The target was a DUF924 domain-containing protein: MPLAEILLLDQFTRNIFRGQPRAFAGDARALALAQGLVASGADRALTTIERWFAYLPFEHAESLALQDESVRLFGALAAEDGRLADALDYAERHRDVIRRFGRFPHRNAVLGRTSTAAEQEYLAQPGAGF

The starting binder was a nanobody, numbered sequentially along its chain: QVQLQESGGGLVQAGGSLRLSCAASGRTDDIIFMGWFRQAPGKEREFVAAIFASTGSKKYVDSVKGRFTISRDNSKNTVYLEMNSLKPEDTAVYYCGALVFERLGDHRSGAYYYWGQGTQVTVSS

Structure prediction before any mutation:
């Protein structure tokens, strides 16, 4: 069941390894599984809440193309299920950051990446990093 | 909120068996996934086994396949881990974990994680 693996790789790693690079180590594999679910249509057999979890790897990706797919997928969920109405807003906010910087600046310190001046200005704002 | 309570840990000789229980209470209807993780001294918490609430599908780490079995009671609020053919390498604190989707008032809807306090399993040679 691909959703089980996505949850372990994308969600539990972030919870268990918070503040460590390992929190993100499963992201590429989780994304591949999520892409497979969407491409095959197997995601449509999931409940709307299960799909919310299955699509998070797209929202977490440091790629504008994958962020565009995230907005499409979470937009469909928000339209389908009012319990998920905020999903589109969060997807759009993630995409705005990737459109602006090409990556998530709030990960820079954990990943040992040097922040640019523009990223430092962003990180100084309240609410940076979602 | 969800509260998780583990029980059933203890000291056992290699080759022996133990059964762990995890009882969930509180707002259990939104639990997506319940499972077991373990942490040996000086090591990081690692996944052991889990069960999906919607389908009953089970996932195991490779090192326990064929030895450990996850199950749940009819209420779906209690999850069990039957541990057979125990090895000294299985010695750890075992934590019950749950993944919940929650809608909170002015909070963002999303994934919330709940952990029990852990139960010690010690396997001696």
């Amino acid at each position: 069941m691909p959703l089980a693996e996505i949850l372990l790789l994308d969600q539990f790693t972030r919870n268990i390894f918070r503040g460590q690079p390992r929190a993100f180590a499963g992201d590429a594999r989780a994304l591949a599984l999520a892409q497979g679910l969407v491409a095959s249509g197997a995601d449509r057999a999931l409940t709307t809440i299960e799909r919310w979890f299955a699509y998070l790897p797209f929202e977490h990706a440091e790629s504008l193309a994958l962020q565009d797919e995230s907005v499409r997928l979470f937009g469909a969920l928000a339209a389908e299920d009012g319990r998920l109405a905020d999903a589109l807003d969060y997807a759009e906010r993630h995409r705005d950051v990737i459109r602006r910087f090409g990556r998530f600046p709030h990960r820079n310190a954990v990943l040992g990446r040097t922040s640019t001046a523009a990223e430092q200005e962003y990180l100084a704002q309240p609410g940076a990093g979602f | 909120q969800v509260q998780l309570q583990e029980s059933g840990g203890g000291l056992v000789q290699a080759g022996g068996s133990l059964r762990l229980s995890c009882a969930a209470s509180g707002r259990t209807d939104d639990i997506i996934f319940m499972g077991w993780f373990r942490q040996a001294p000086g090591k990081e918490r690692e996944f052991v086994a889990a069960i999906f609430a919607s389908t009953g599908s089970k996932k195991y780490v490779d090192s326990v396949k064929g030895r450990f079995t996850i199950s749940r009671d009819n209420s779906k609020n209690t999850v069990y881990l039957e541990m057979n053919s125990l090895k000294p390498e299985d010695t750890a604190v075992y934590y019950c974990g749950a993944l919940v989707f929650e809608r909170l008032g002015d909070h963002r809807s999303g994934a919330y994680y709940y952990w029990g306090q852990g139960t010690q399993v010690t396997v001696s040679s």

Every structure here, and every gain, loss or tie in binding, was computed rather than measured.

The first mutant carried G110T in the binder's CDR3, where the glycine only grazed target W52. In the predictions, the edit appeared to be neutral. Threonine made the same marginal contact, which suggests that its side chain found little to grip. The starting design remained the template, the best design so far and the basis for the next edit.

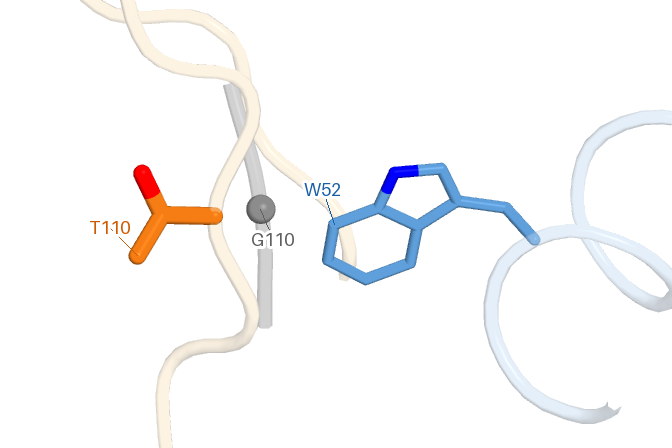
G110T beside target W52, with the old side chain in gray, the new one in orange and target residues in blue. Throughout, dashed lines are the polar contacts of just the one model drawn; the text goes by what most predictions agree on, which may be fewer bonds.

Next came S54R in CDR2, replacing a serine that hydrogen-bonded to target E50. This binder was a far stronger predicted hit than the template. Arginine formed a salt bridge with E50 and lay against both it and target T47. Its long side chain probably supplied packing surface while delivering a positive charge to the glutamate. S54R was carried forward.

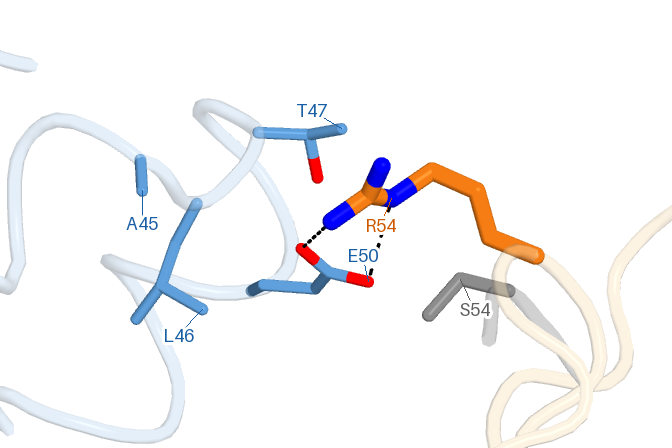
S54R with target A45, L46, T47 and E50.

S109E and A111V were made together in CDR3, where the serine's backbone hydrogen-bonded to target D86 and the alanine rested on target F53. Predicted affinity went sharply down, and neither was kept. The glutamate lay against target W52 and Y90 without the backbone bond, and valine touched W52 and F53. Binder R108 also lost its hold on target E59 and Y90. Adding negative charge near an acidic patch may have hurt, though the edits were not separated.

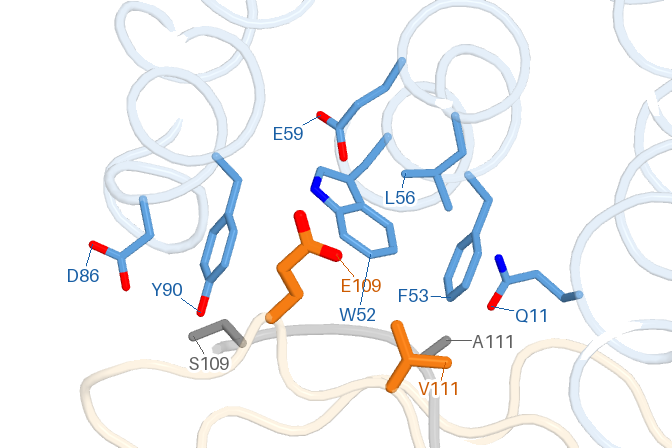
S109E and A111V with target W52, F53, E59, D86 and Y90.

Another mutant paired F33L in CDR1 with Y113S in CDR3. F33 covered target A4, L7, L8 and F12, while Y113 hydrogen-bonded to target Q11 and packed against Q11, F12 and N15. As modelled, the pair appeared to compromise binding and was dropped. Leucine reached only L7 and F12, and serine only N15. Both side chains had shrunk, so lost packing at either could have been responsible.

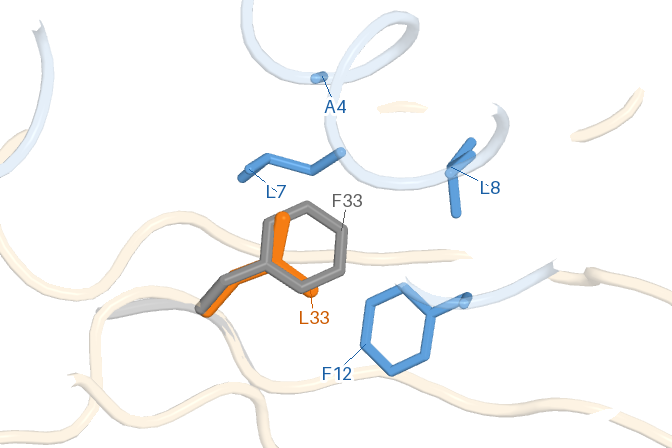
F33L with target A4, L7, L8 and F12.

R108L replaced a CDR3 arginine that formed a salt bridge with target E59 and leaned on target Y90. The result was a far weaker predicted hit than the template, so arginine stayed. The mutant could not be placed on the target with confidence. Leucine cannot pair with a charge, but without a reliable structure the cause remained uncertain.

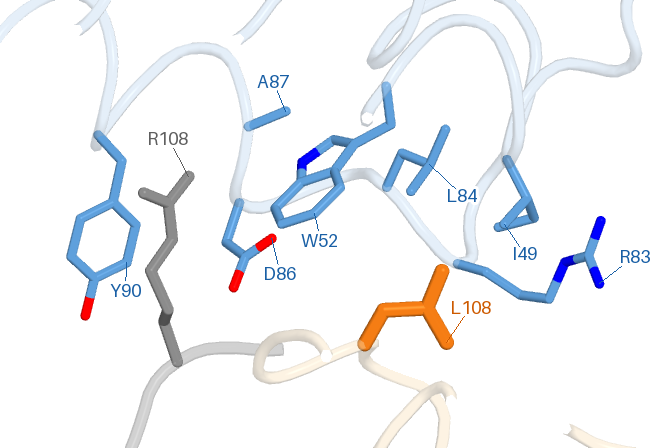
R108L, laid onto the earlier design's pose, near target W52, D86 and Y90.

V100W and G110Y put large aromatics at CDR3 positions that had only brushed target F53 and W52, respectively. Computed affinity fell steeply, and both were discarded. Tryptophan found no stable partner, and tyrosine merely skimmed target W52 and D86. Binder F101 lost target L84, binder S109 lost its bond to D86, and binder R103 sat near the like charge of target R83. The added bulk may have displaced the loop.

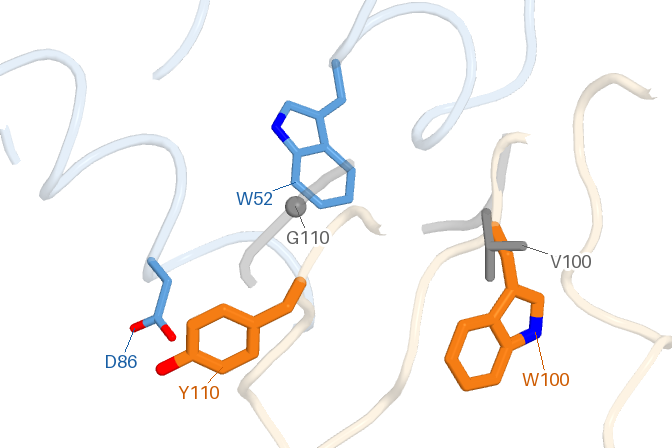
G110Y and V100W with target W52 and D86.

F33L returned, now with R103I in CDR3. F33 lay across target A4, L7, L8 and F12, whereas R103 had no lasting contact. By the calculation, the pair appeared to boost binding, and both edits entered the template. Leucine again touched only L7 and F12, while isoleucine packed against target R83. An uncharged side chain plausibly suits that neighbor better than another arginine, although R103I was never tested alone. The gain came even though binder R108 and S109 lost their contacts.

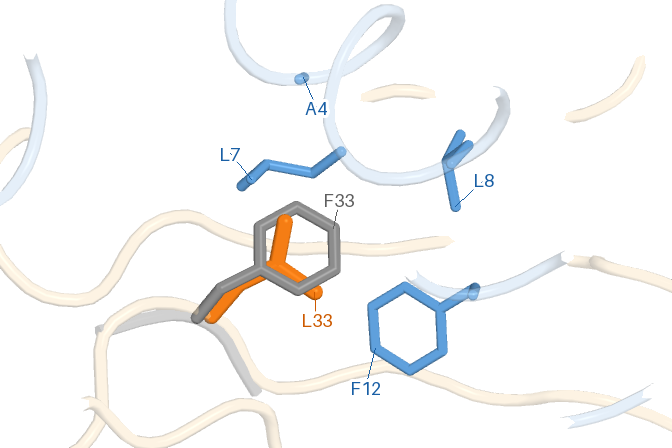
F33L among target A4, L7, L8 and F12.

R54Y exchanged the arginine that touched target T47 and paired with E50 for an aromatic ring. This binder was a far weaker predicted hit than the template and was set aside. Tyrosine held no consistent contact with the target. Losing both the charge pair and the packing probably outweighed a new hydrogen bond between binder H107 and target D89.

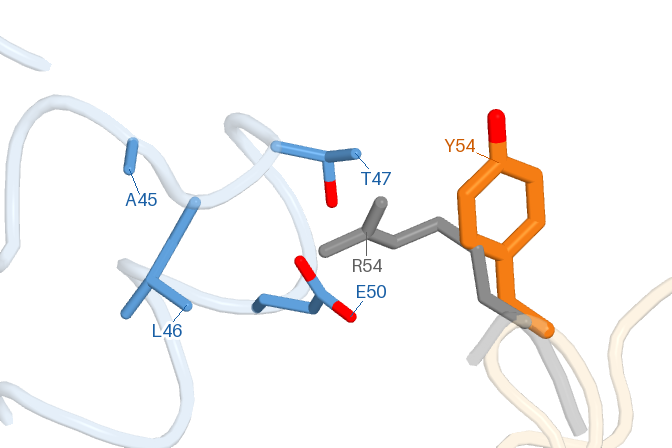
R54Y with target A45, L46, T47 and E50.

I32M was then combined with R54Q. I32 in CDR1 rested on target F53, and R54 engaged target T47 and E50. Predicted affinity was down, leaving the template unchanged. Methionine spread over target I49, E50 and F53, while glutamine still touched E50 but lacked the salt bridge and the T47 contact. The missing charge was a plausible cause, though methionine's own effect was unknown.

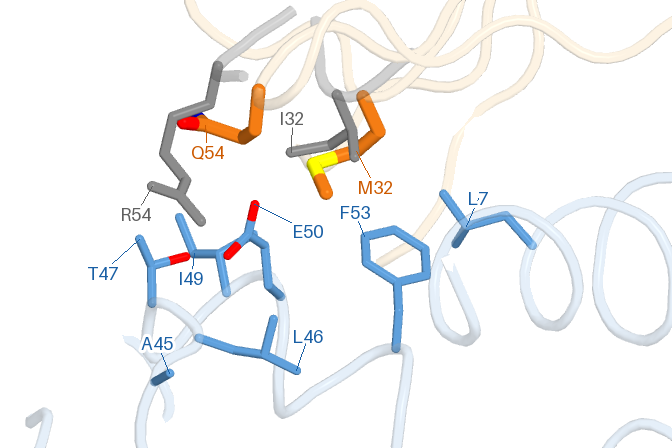
I32M and R54Q with target T47, I49, E50 and F53.

The next mutant joined R54K, at the contact with target T47 and E50, to F101R in CDR3, where the phenylalanine nestled among target I49, W52, F53 and L84. In the predictions, the pair appeared to compromise binding severely and was rejected. No dependable bound arrangement emerged. Placing a charge in a hydrophobic cluster is usually costly, but the loss could not be assigned to either edit.

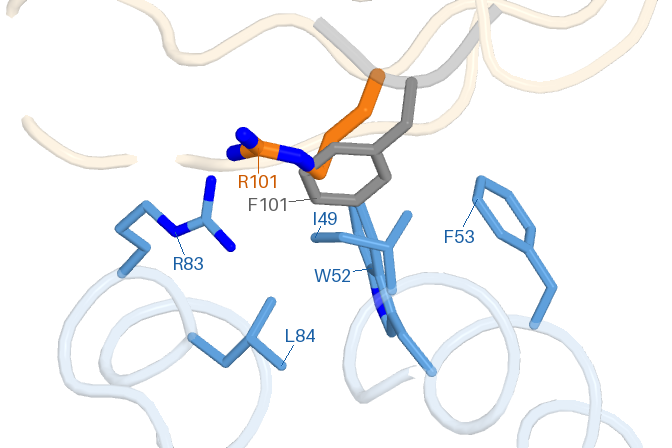
F101R with target I49, W52, F53, R83 and L84.

V100L modestly enlarged a binder residue that scarcely reached target F53. The mutant was a comparable predicted hit to the template, which kept its valine. Leucine made the same glancing contact, and some packing shifted elsewhere. The position seemed too peripheral for a conservative edit to matter.

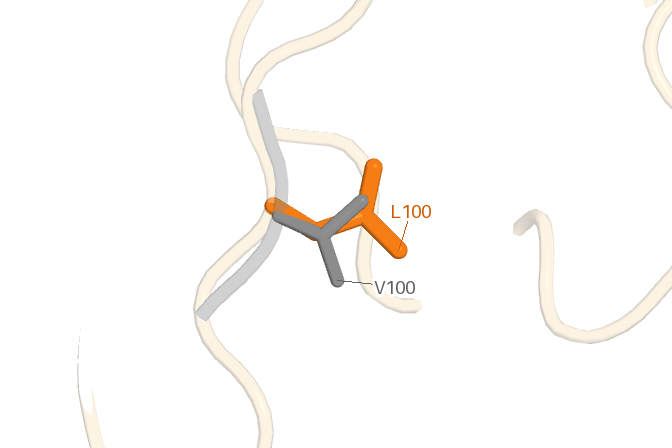
V100L, with no target residue near enough to be drawn.

R54I put a branched hydrophobic residue in place of the arginine lying against target T47 and E50. Modelled affinity dropped sharply, and the edit was not retained. Isoleucine touched E50 but offered no salt bridge and missed T47. Because this edit stood alone, it suggested that nonpolar contact with the glutamate was a poor substitute for arginine's charge and reach.

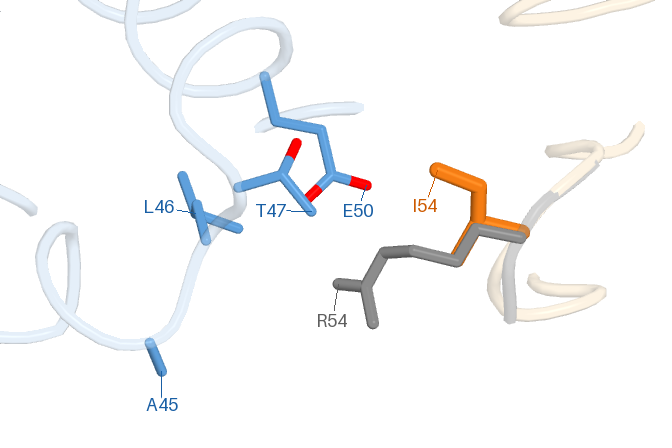
R54I with target A45, L46, T47 and E50.

R54K was next paired with V100F. The arginine held target T47 and E50, and the valine sat at the fringe of target F53. As computed, these edits appeared to weaken binding greatly, and the template stood. Lysine preserved the E50 salt bridge without arginine's packing, and phenylalanine found no steady partner. Charge alone may be insufficient at position 54, although bulk at position 100 could also explain the loss.

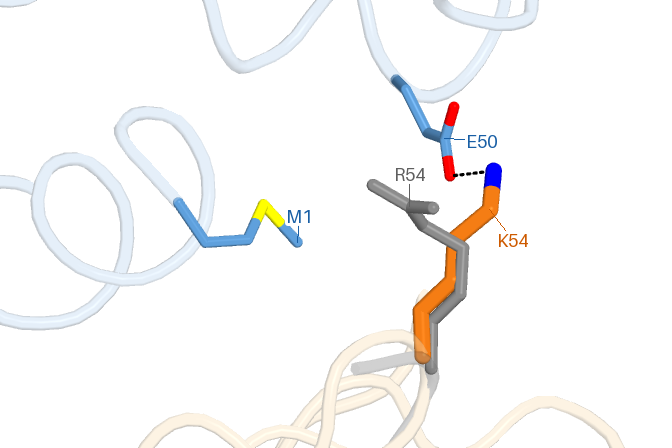
R54K with target M1 and E50, the old binder laid onto the new pose.

L33M and M34I changed neighbors in CDR1. L33 touched target L7 and F12, while M34 had no persistent contact. This binder was a stronger predicted hit and became the template. M33 spanned target A4, L7, L8 and F12, as the original phenylalanine had, and I34 stayed out of the interface. Flexible methionine probably fitted this hydrophobic helical face better than leucine, but an indirect contribution from I34 could not be excluded.

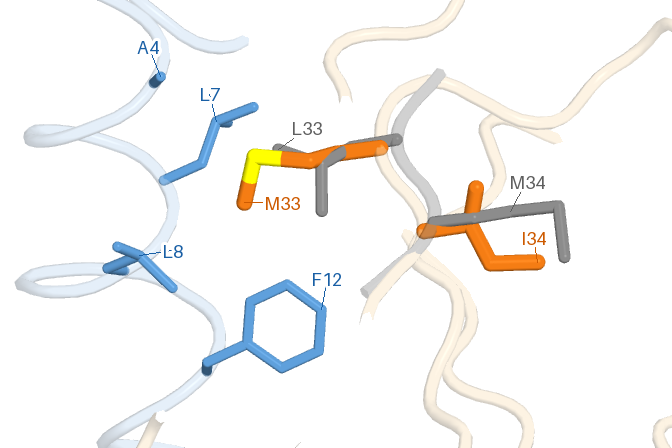
L33M and M34I with target A4, L7, L8 and F12.

L99R and Y113T followed in CDR3. The leucine contacted target L7, Q11, F12 and F53, and the tyrosine lay on target Q11, F12 and N15, hydrogen-bonding to Q11. Predicted affinity was far lower, so neither was adopted. Arginine gained a hydrogen bond to Q11 but lost L7, and threonine lost Q11 altogether. A charge in largely nonpolar surroundings, reduced packing at position 113, or both may have been responsible.

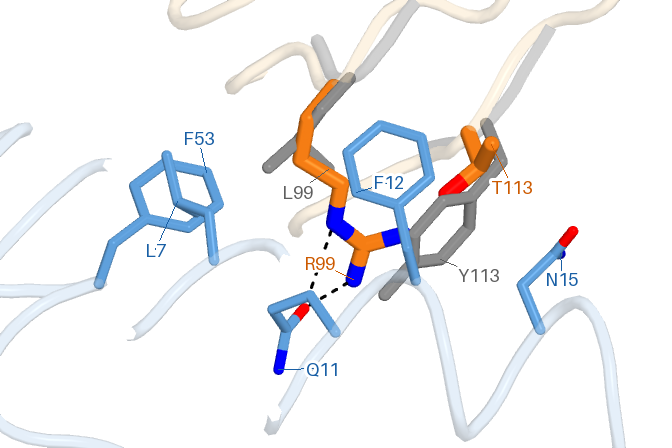
L99R and Y113T with target L7, Q11, F12, N15 and F53.

R54F and A111P altered the arginine on target T47 and E50 and the alanine on target W52 and F53. According to the modelling, the pair appeared to impair binding heavily and was left behind. Phenylalanine kept only packing against E50, while proline added target Q11. Binder R108 and S109 regained earlier contacts as binder H107 let go of target D86. The lost salt bridge fitted other results at position 54, though proline may also have strained CDR3.

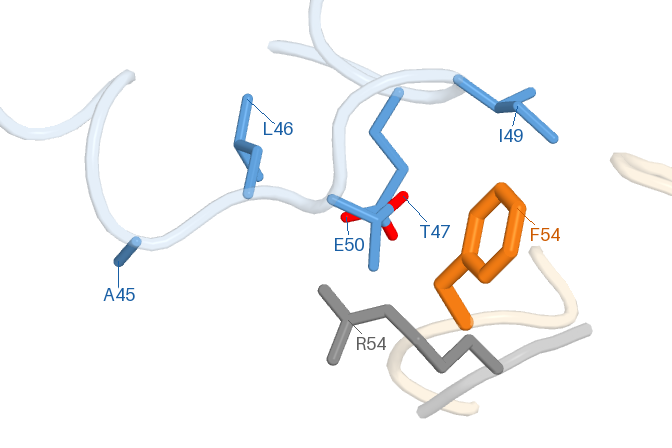
R54F with target T47, I49 and E50.

Y113I replaced the tyrosine that hydrogen-bonded to the side chain and backbone of target Q11 and packed against Q11, F12 and N15. The mutant was a stronger predicted hit than the template and took its place. Isoleucine gave up the hydrogen bonds but kept all those packing partners, unlike serine and threonine earlier. Packing therefore seemed to matter more here, perhaps because the hydrogen bonds barely repaid the cost of taking a hydroxyl out of water.

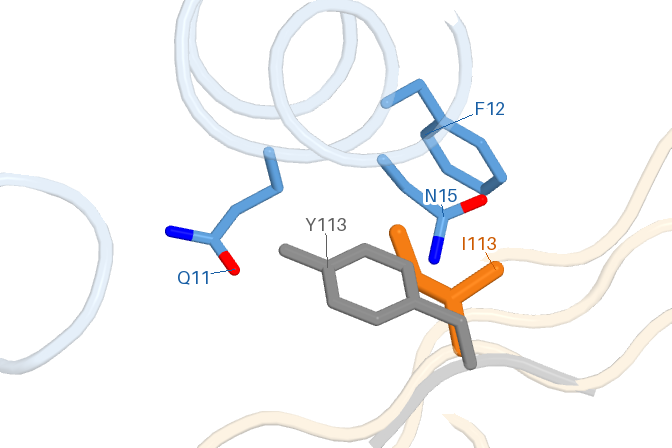
Y113I with target Q11, F12 and N15.

F101N put a small polar residue where the binder's ring sat among target I49, W52, F53 and L84. Computed affinity went down, and phenylalanine was retained. Asparagine reached only I49 and F53, and binder L104 replaced I103 against target R83. The amide probably left this hydrophobic cluster partly unfilled.

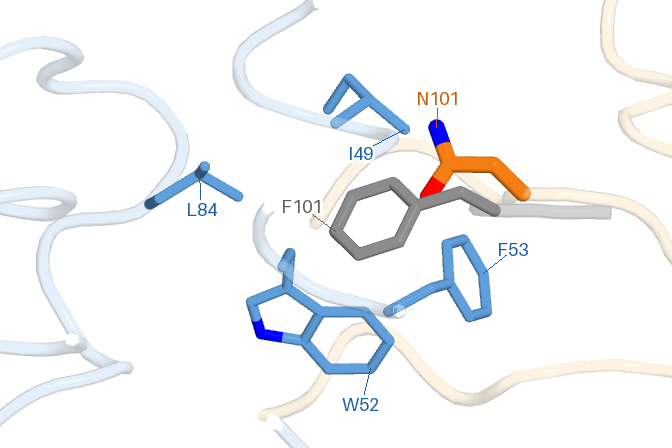
F101N with target I49, W52, F53 and L84.

The best design overall carried F33M (by way of leucine), M34I, S54R, R103I and Y113I. It was predicted to bind far better than the starting nanobody, with a confidently modelled interface.

Its sequence was: QVQLQESGGGLVQAGGSLRLSCAASGRTDDIIMIGWFRQAPGKEREFVAAIFARTGSKKYVDSVKGRFTISRDNSKNTVYLEMNSLKPEDTAVYYCGALVFEILGDHRSGAYIYWGQGTQVTVSS

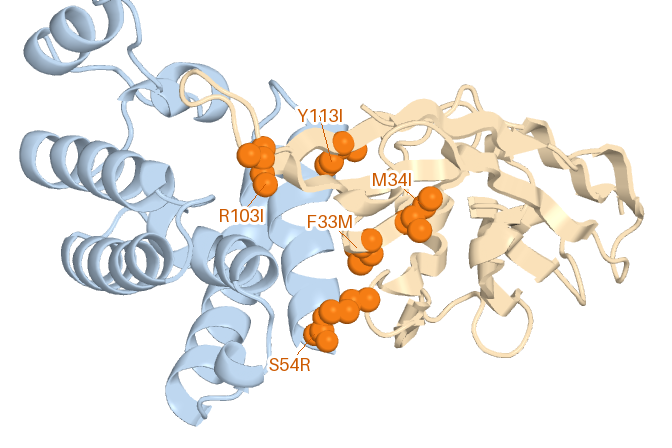
The whole final complex, with the target in pale blue, the binder in pale orange and the side chains that differ from the start as orange spheres.

For this target, the predictions favored broad hydrophobic packing on its helices, together with arginine at binder position 54 to pair with target E50 and lie against T47. The preferred binder had methionine at 33 across target A4, L7, L8 and F12, leucine at 99 against target L7, F12 and F53, and phenylalanine at 101 in the cluster around target W52. Isoleucine was favored at 113, over target Q11, F12 and N15, and at 103 beside target R83. Support for the choices at 33, 99 and 103 came only from paired edits. Binder F37, F47, F52 and W115 added aromatic packing but were never varied.

The predictions disfavored every mutant that replaced R54 or F101, as well as leucine at 108. Paired edits also argued, less directly, against arginine at 99, glutamate at 109, large aromatics at 100 or 110, valine or proline at 111, and small polar residues at 113.